Client: A tryptophan on a strand of Zinc finger CCHC domain-containing protein 3 lies against two helices of my three-helix minibinder.

The target is: MATGGGAEEERKRGRPQLLPPARPAARGEEAEGGREKMGWAQVVKNLAEKKGEFRESRGPGKGRFLVRICFQGDEGACPTRDFVVGALILRSIGMDPSDIYAVIQIPGSREFDVSFRSAEKLALFLRVYEEKREQEDCWENFVVLGRSKSSLKTLFILFRNETVDVEDIVTWLKRHCDVLAVPVKVTDRFGIWTGEYKCEIELRQGEGGVRHLPGAFFLGAERGYSWYKGQPKTCFKCGSRTHMSGSCTQDRCFRCGEEGHLSPYCRKGIVCNLCGKRGHAFAQCPKAVHNSVAAQLTGVAGH

The starting binder is: MKTKEEVGEEYMKEQLENIEENEDISAEVKMELRRGLQELVDNILDPLSPVEDEETFVDKMTDILEELQDVLNQ

Backbone model:
């Protein structure tokens, strides 16, 4: 640890593929104070200071459904934006203007960025393009860059409290996505549970595109964390898409979960964070395992 | 010939496997590493542009991820 220069040379030289062997830093450095609050969000902010290949981190965002149409022909023959939109997108591909969010010609270039209103429309464009590129001469001098994105995800879930019941987790998940298989406990080399679940899911579609899961959520008083590839950035403390954890306030109502008022001033009344219905808390939820007649009748042995 | 996005996706796949196989870091640290890795890949400039030097690009990503891991292990 004292030879920082050697460690940097070793990391740069021998490690193109992987994280170094895990030797956790000593916990004693936590007593220095300032570093205990630096997490991945602060490291990401520091990424903005590394110029070149990476942009400054963005707050919570929406998915992008983008292709780039590149003209490859003679310099003087580059078509207009009106031709790309009218002849290629609307006529050849056969899309409706309502399927398209934006078409942007990059100034001084032969590149046209096309964003679609949904992942489904992006996939449709790409599928039809592959058929048309060999059938119609209008595509002869064009290359299309971009990929469809999958709604099938491998989800990781972690609660620090190991007593949170997986059936309650599944009840919560089913409000938000299609659960394709029973969640599996992730075990270490000794066969001991790590506290993490792994679950195959399919994200649902809505008017604004894919319906994503929050990165944090609650079952009763217990905070859970979730992650899958492509999950939008959300507050780690509460799952909000409107702020990050460093800006998370205590102004969230514990009865309904909404910001802007505290529990004594709540007009909505209590909202169950398991089932989403009004009028009871998790402790009294009829779908919760600790209250479920079906779970009691099945004799679920110890979980 | 690969785009920066394609190299980033390949890198992410490899690092997610390494994270899962690493038994010396806690599930909490793994969750944070996954989120940081996702953030790294999501912030690639010009993701549809070609990579000129794949080895150098991967080395830059590895340097950042190692810095993240060092912070999380403190």
């Amino acid at each position: 640890m004292a030879t920082g220069g050697g460690a940097e040379e070793e990391r740069k030289r021998g490690r193109p593929q992987l994280l170094p062997p895990a030797r956790p830093a000593a916990r004693g450095e936590e007593a220095e104070g300032g570093r205990e609050k630096m997490g991945w969000a602060q490291v990401v902010k520091n990424l903005a200071e590394k110029k070149g290949e990476f942009r400054e981190s963005r707050g919570p965002g929406k998915g992008r459904f983008l292709v780039r149409i590149c003209f490859q022909g003679d310099e003087g023959a580059c078509p207009t934006r009106d031709f790309v939109v009218g002849a290629l997108i609307l006529r050849s591909i056969g899309m409706d203007p309502s399927d398209i969010y934006a078409v942007i010609q990059i100034p001084g270039s032969r590149e046209f960025d096309v964003s679609f209103r949904s992942a489904e429309k992006l996939a449709l464009f790409l599928r039809v393009y592959e058929e048309k590129r060999e059938q119609e001469d209008c595509w002869e001098n064009f290359v299309v860059l971009g990929r469809s994105k999958s709604s099938l995800k491998t989800l990781f879930i972690l609660f620090r409290n190991e007593t949170v019941d997986v059936e309650d987790i599944v009840t919560w998940l089913k409000r938000h996505c299609d659960v394709l298989a029973v969640p599996v406990k992730v075990t270490d080399r000794f066969g001991i549970w790590t506290g993490e679940y792994k679950c195959e899911i399919e994200l649902r579609q809505g008017e604004g595109g894919v319906r994503h899961l929050p990165g944090a959520f609650f079952l009763g008083a217990e905070r859970g964390y979730s992650w899958y590839k492509g999950q939008p950035k959300t507050c780690f403390k509460c799952g909000s898409r409107t702020h990050m954890s460093g800006s998370c306030t205590q102004d969230r109502c514990f009865r309904c979960g909404e910001e802007g008022h505290l529990s004594p001033y709540c007009r909505k009344g209590i909202v169950c964070n398991l089932c989403g219905k009004r009028g009871h808390a998790f402790a009294q939820c009829p779908k919760a395992v600790h209250n479920s007649v079906a779970a009691q009748l099945t004799g679920v042995a110890g979980h | 010939m690969k785009t920066k996005e394609e190299v980033g996706e390949e890198y992410m796949k490899e690092q997610l496997e390494n994270i899962e196989e690493n038994e010396d870091i806690s599930a909490e640290v793994k969750m944070e590493l996954r989120r940081g890795l996702q953030e790294l890949v999501d912030n690639i400039l010009d993701p549809l542009s070609p990579v000129e030097d794949e080895e150098t690009f991967v080395d830059k990503m590895t340097d950042i991820l190692e810095e993240l891991q060092d912070v999380l292990n403190q």

Consultant: The structures are modeled, so every effect on binding I describe is a prediction, not a measurement.

Client: What happens with Q38→F and L40→W in the binder's helix 2?

Consultant: Predicted binding is far weaker. Q38 ordinarily rests on that tryptophan, target W227, and hydrogen-bonds to the target's G230 backbone, while L40 meets target F54. This candidate has no reliable placement. The larger rings may crowd the interface, but neither mutation can be blamed alone.

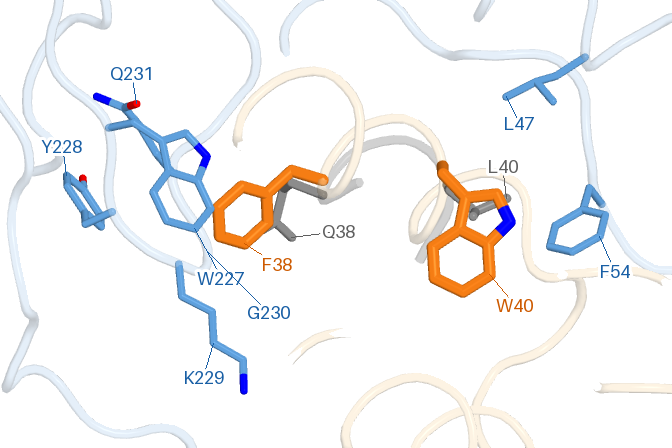
Q38→F and L40→W near target F54, W227 and G230, with old side chains gray, new ones orange and target residues blue. Throughout, dashed lines are the polar contacts of just the one model drawn; the text goes by what most predictions agree on, which may be fewer bonds.

Client: And I19→L in helix 1 with R34→Y in helix 2?

Consultant: The pair is predicted to impair binding severely. I19 has no consistent target contact, whereas R34 lies across target F156 and W227 and forms a salt bridge with target E196. Tyrosine lacks the charge for that bridge, though the new arrangement is too uncertain to describe.

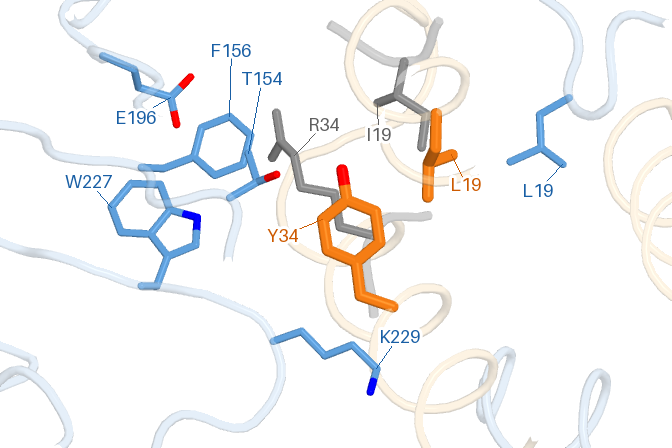
I19→L and R34→Y, with target F156, E196 and W227.

Client: What about R34→M alone?

Consultant: Predicted affinity is much lower, and no dependable bound position emerges. Methionine is long and flexible enough to lie against aromatic rings, so the likely deficit is arginine's positive charge beside target E196.

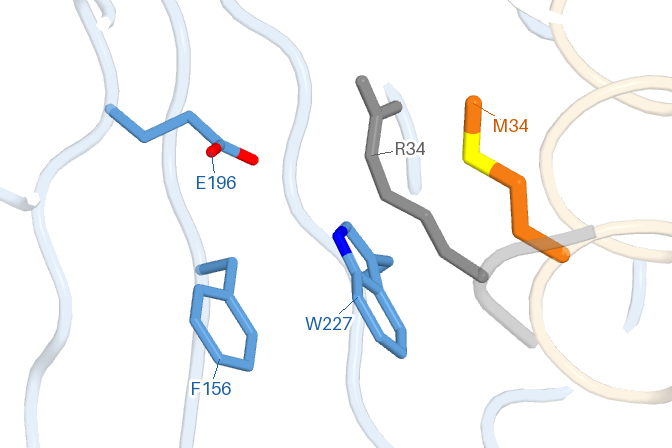
R34→M beside target F156, E196 and W227.

Client: How does R34→I fare with N73→S, at the end of helix 3?

Consultant: This candidate is predicted to bind far more weakly, and its contacts are unresolved. N73 only grazes target R23, so I suspect the isoleucine, which is short, branched and uncharged, although the two effects aren't separated.

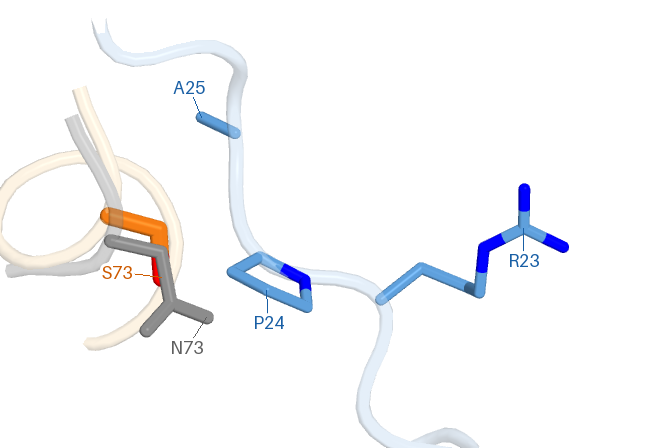
N73→S near target R23, P24 and A25.

Client: What do R35→Y and Q38→W do in helix 2?

Consultant: They make predicted binding much weaker. Both original residues touch target W227 and hydrogen-bond to the target's backbone, R35 at G215 and S226, and Q38 at G230. Bulky rings probably cannot reproduce those bonds, but there is no trustworthy complex to confirm it.

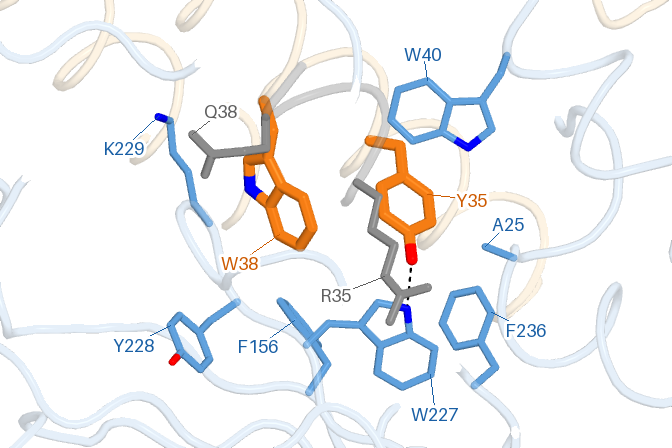
R35→Y and Q38→W, with target W227, K229 and F236.

Client: And E20→I in helix 1?

Consultant: Predicted affinity is far lower, so the starting design remains the current lead. E20 pairs with target K198, and with isoleucine the binder finds no convincing position. Removing the lysine's acidic partner is a plausible cause.

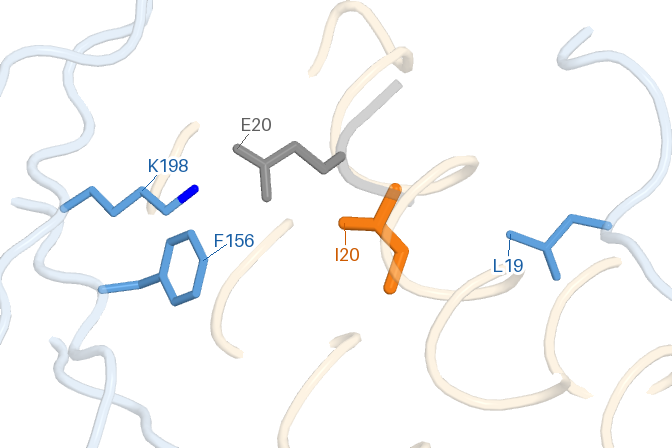
E20→I near target L19, F156 and K198.

Client: What about N18→R in helix 1 with L65→F in helix 3?

Consultant: Predicted binding is stronger, and the candidate becomes the current lead with both mutations. R18 touches target L18, as the asparagine does, while binder position 65 switches from target L19 to L18. Elsewhere, binder D24 gains a salt bridge with target R189, and binder T3 and E66 reach target L145 and P16, respectively, though Q38 leaves target W227. The larger side chains may fit this leucine-bearing target loop better, but neither earns the credit alone.

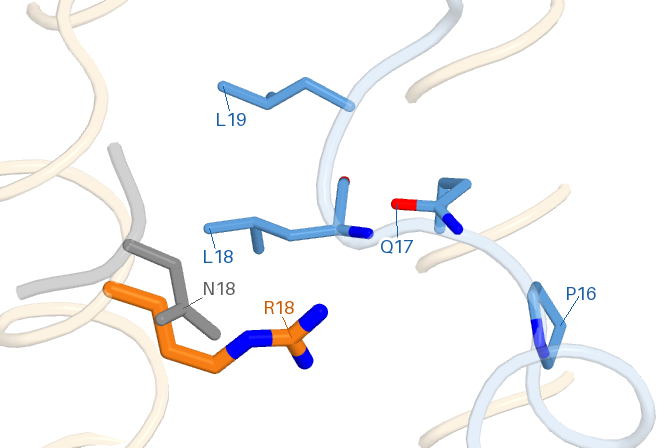
N18→R beside target P16, Q17, L18 and L19.

Client: On that lead, what does L45→F do in the loop after helix 2?

Consultant: Predicted affinity is essentially unchanged, so leucine stays. Either residue lies against target E53 and F54 and makes a backbone-to-backbone hydrogen bond with E53. The ring adds contact with target R55, but binder D42 and I44 lose backbone hydrogen bonds to that arginine, perhaps canceling the gain.

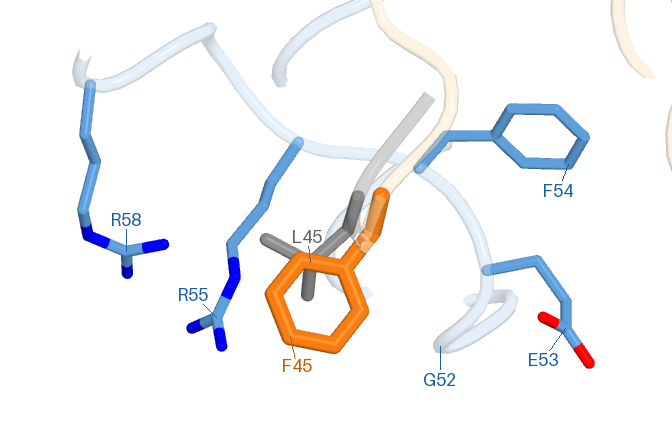
L45→F with target E53, F54 and R55.

Client: And R18→M with P50→D, a mutation in that same binder loop?

Consultant: Together they are predicted to impair binding greatly. Binder position 18 trades target L18 for L19, while position 50 has no lasting contact either way. The binder shifts, and its K4 and E5 lose salt bridges to target E53 and K149. Replacing proline might loosen the loop, but either mutation could be responsible.

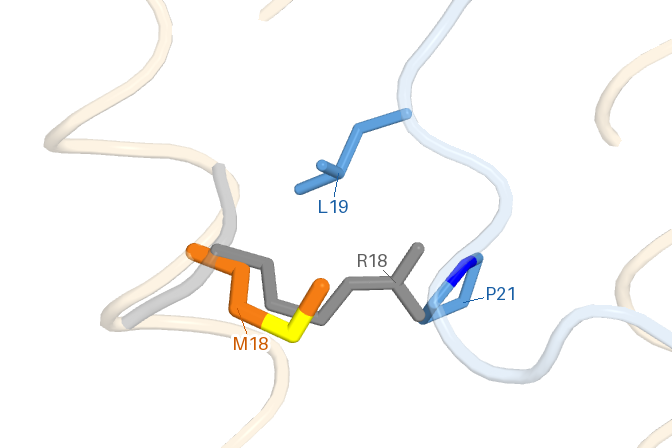
R18→M near target L19 and P21.

Client: How about K13→D in helix 1?

Consultant: This candidate is predicted to bind far more tightly and takes over as the current lead. K13 has no stable target partner, but D13 forms a salt bridge with target K229. The reversal plausibly turns repulsion between lysines into attraction. Nearby, binder Q38 settles against target G230, while binder E66 loses its contact with target P16.

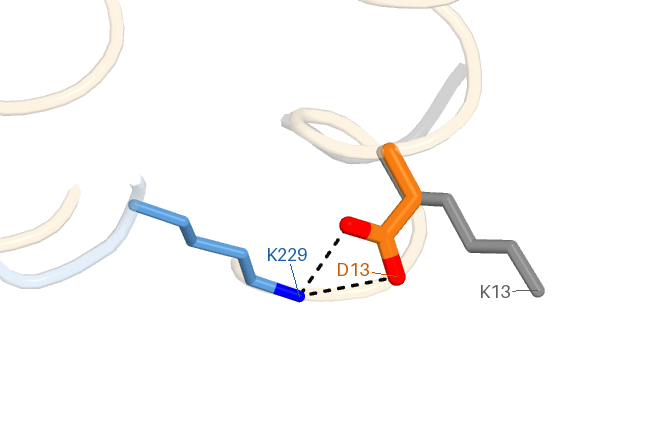
K13→D beside target K229.

Client: With D13 in place, what does L45→K do?

Consultant: It leaves predicted binding about the same and isn't kept. Lysine preserves the backbone bond to target E53 and the contacts with target E53, F54 and R55, adding a hydrogen bond to the target's G52 backbone. Since leucine, phenylalanine and lysine fare alike, the backbone probably matters most here.

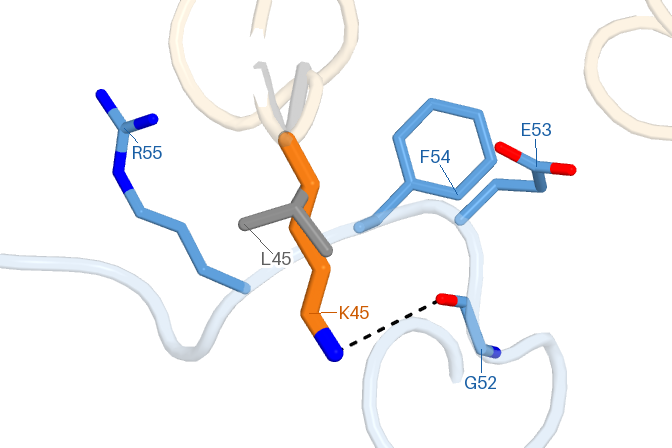
L45→K with target G52, E53, F54 and R55.

Client: And L48→D, further along the loop?

Consultant: Predicted affinity is much lower. L48 nestles against the target strand carrying L66, V67 and R68. Aspartate holds no regular contact, and the binder sits differently. Despite the target's arginine, this patch appears to need a nonpolar partner.

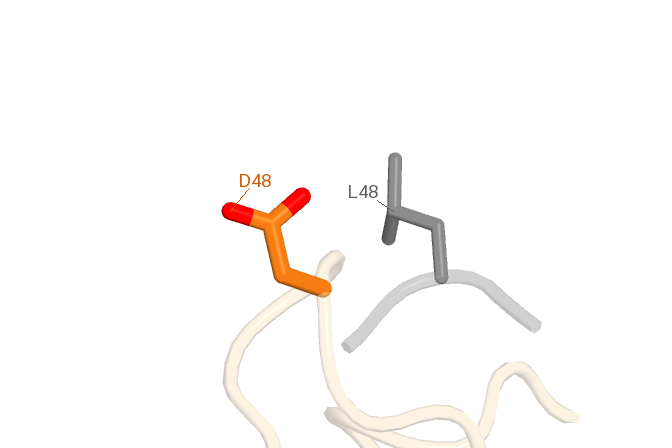
L48→D, with no target residue close enough to be drawn.

Client: What about E6→R and M12→R in helix 1?

Consultant: Predicted binding is far weaker. E6 rests against target R147, which R6 only brushes, and both M12 and R12 touch target K229. The binder shifts, and its E20 loses the bridge to target K198 and approaches the like-charged target E196. Added positive charge probably displaces the helix from this basic surface, though each mutation's share is unknown.

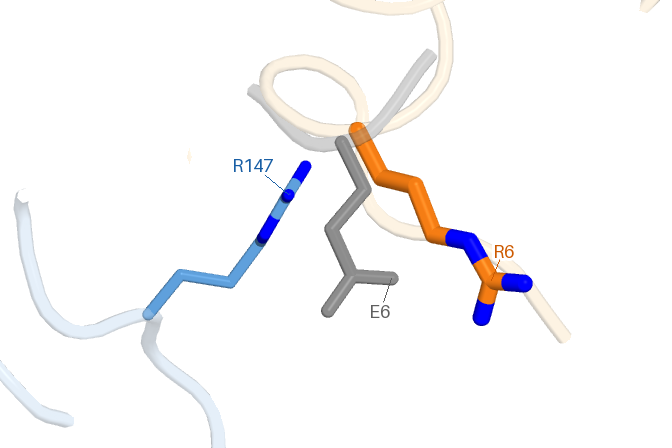
E6→R beside target R147.

Client: And M31→F with R34→Y in helix 2?

Consultant: The candidate is predicted to bind much more weakly. F31 keeps methionine's contacts with target F156, Y225 and W227 and spreads onto their neighbors. Y34 still lies on target F156 and W227, but a hydrogen bond replaces the salt bridge to target E196. The binder moves, losing contacts at its T3, Q38 and Q69. The lost charge fits the other R34 candidates, although F31's bulk may contribute.

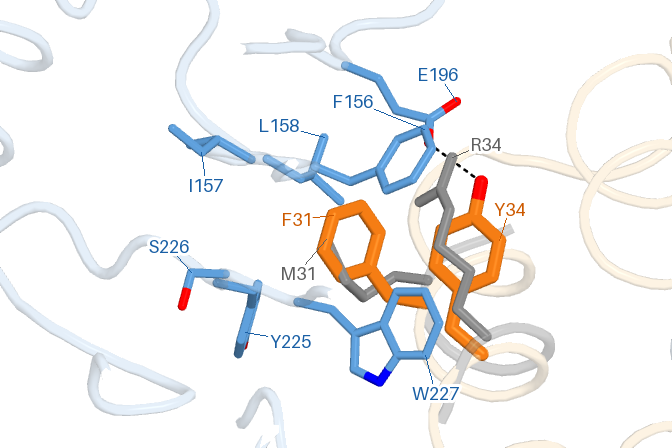
M31→F and R34→Y among target F156, E196, Y225 and W227.

Client: Which design comes out best overall?

Consultant: The one carrying K13→D, N18→R and L65→F, whose predicted affinity is far higher than the starting design's.

Its sequence is: MKTKEEVGEEYMDEQLERIEENEDISAEVKMELRRGLQELVDNILDPLSPVEDEETFVDKMTDIFEELQDVLNQ

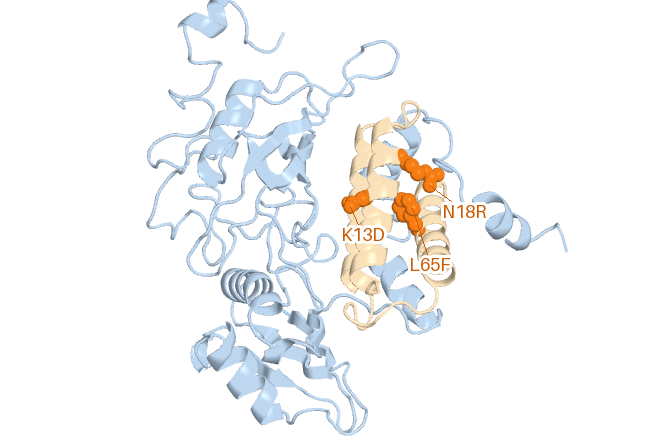
The final complex, with the target pale blue, the binder pale orange and side chains that differ from the start as orange spheres.

Client: What does this target want from a binder?

Consultant: The predictions favor acidic residues at binder positions 13 and 20, facing target K229 and K198, arginine at 34 to span target F156, W227 and E196, and a nonpolar side chain at 48. Binder R18 and F65 are favored only as a pair, and neither keeps a clear target contact in the final model. Binder position 45 tolerates varied side chains with its backbone bond intact.

The predictions disfavor removing the charge at binder positions 20 or 34, or putting aspartate at 48. Paired mutations also argue against arginines at 6 and 12, and against large aromatic substitutions along helix 2's binding face.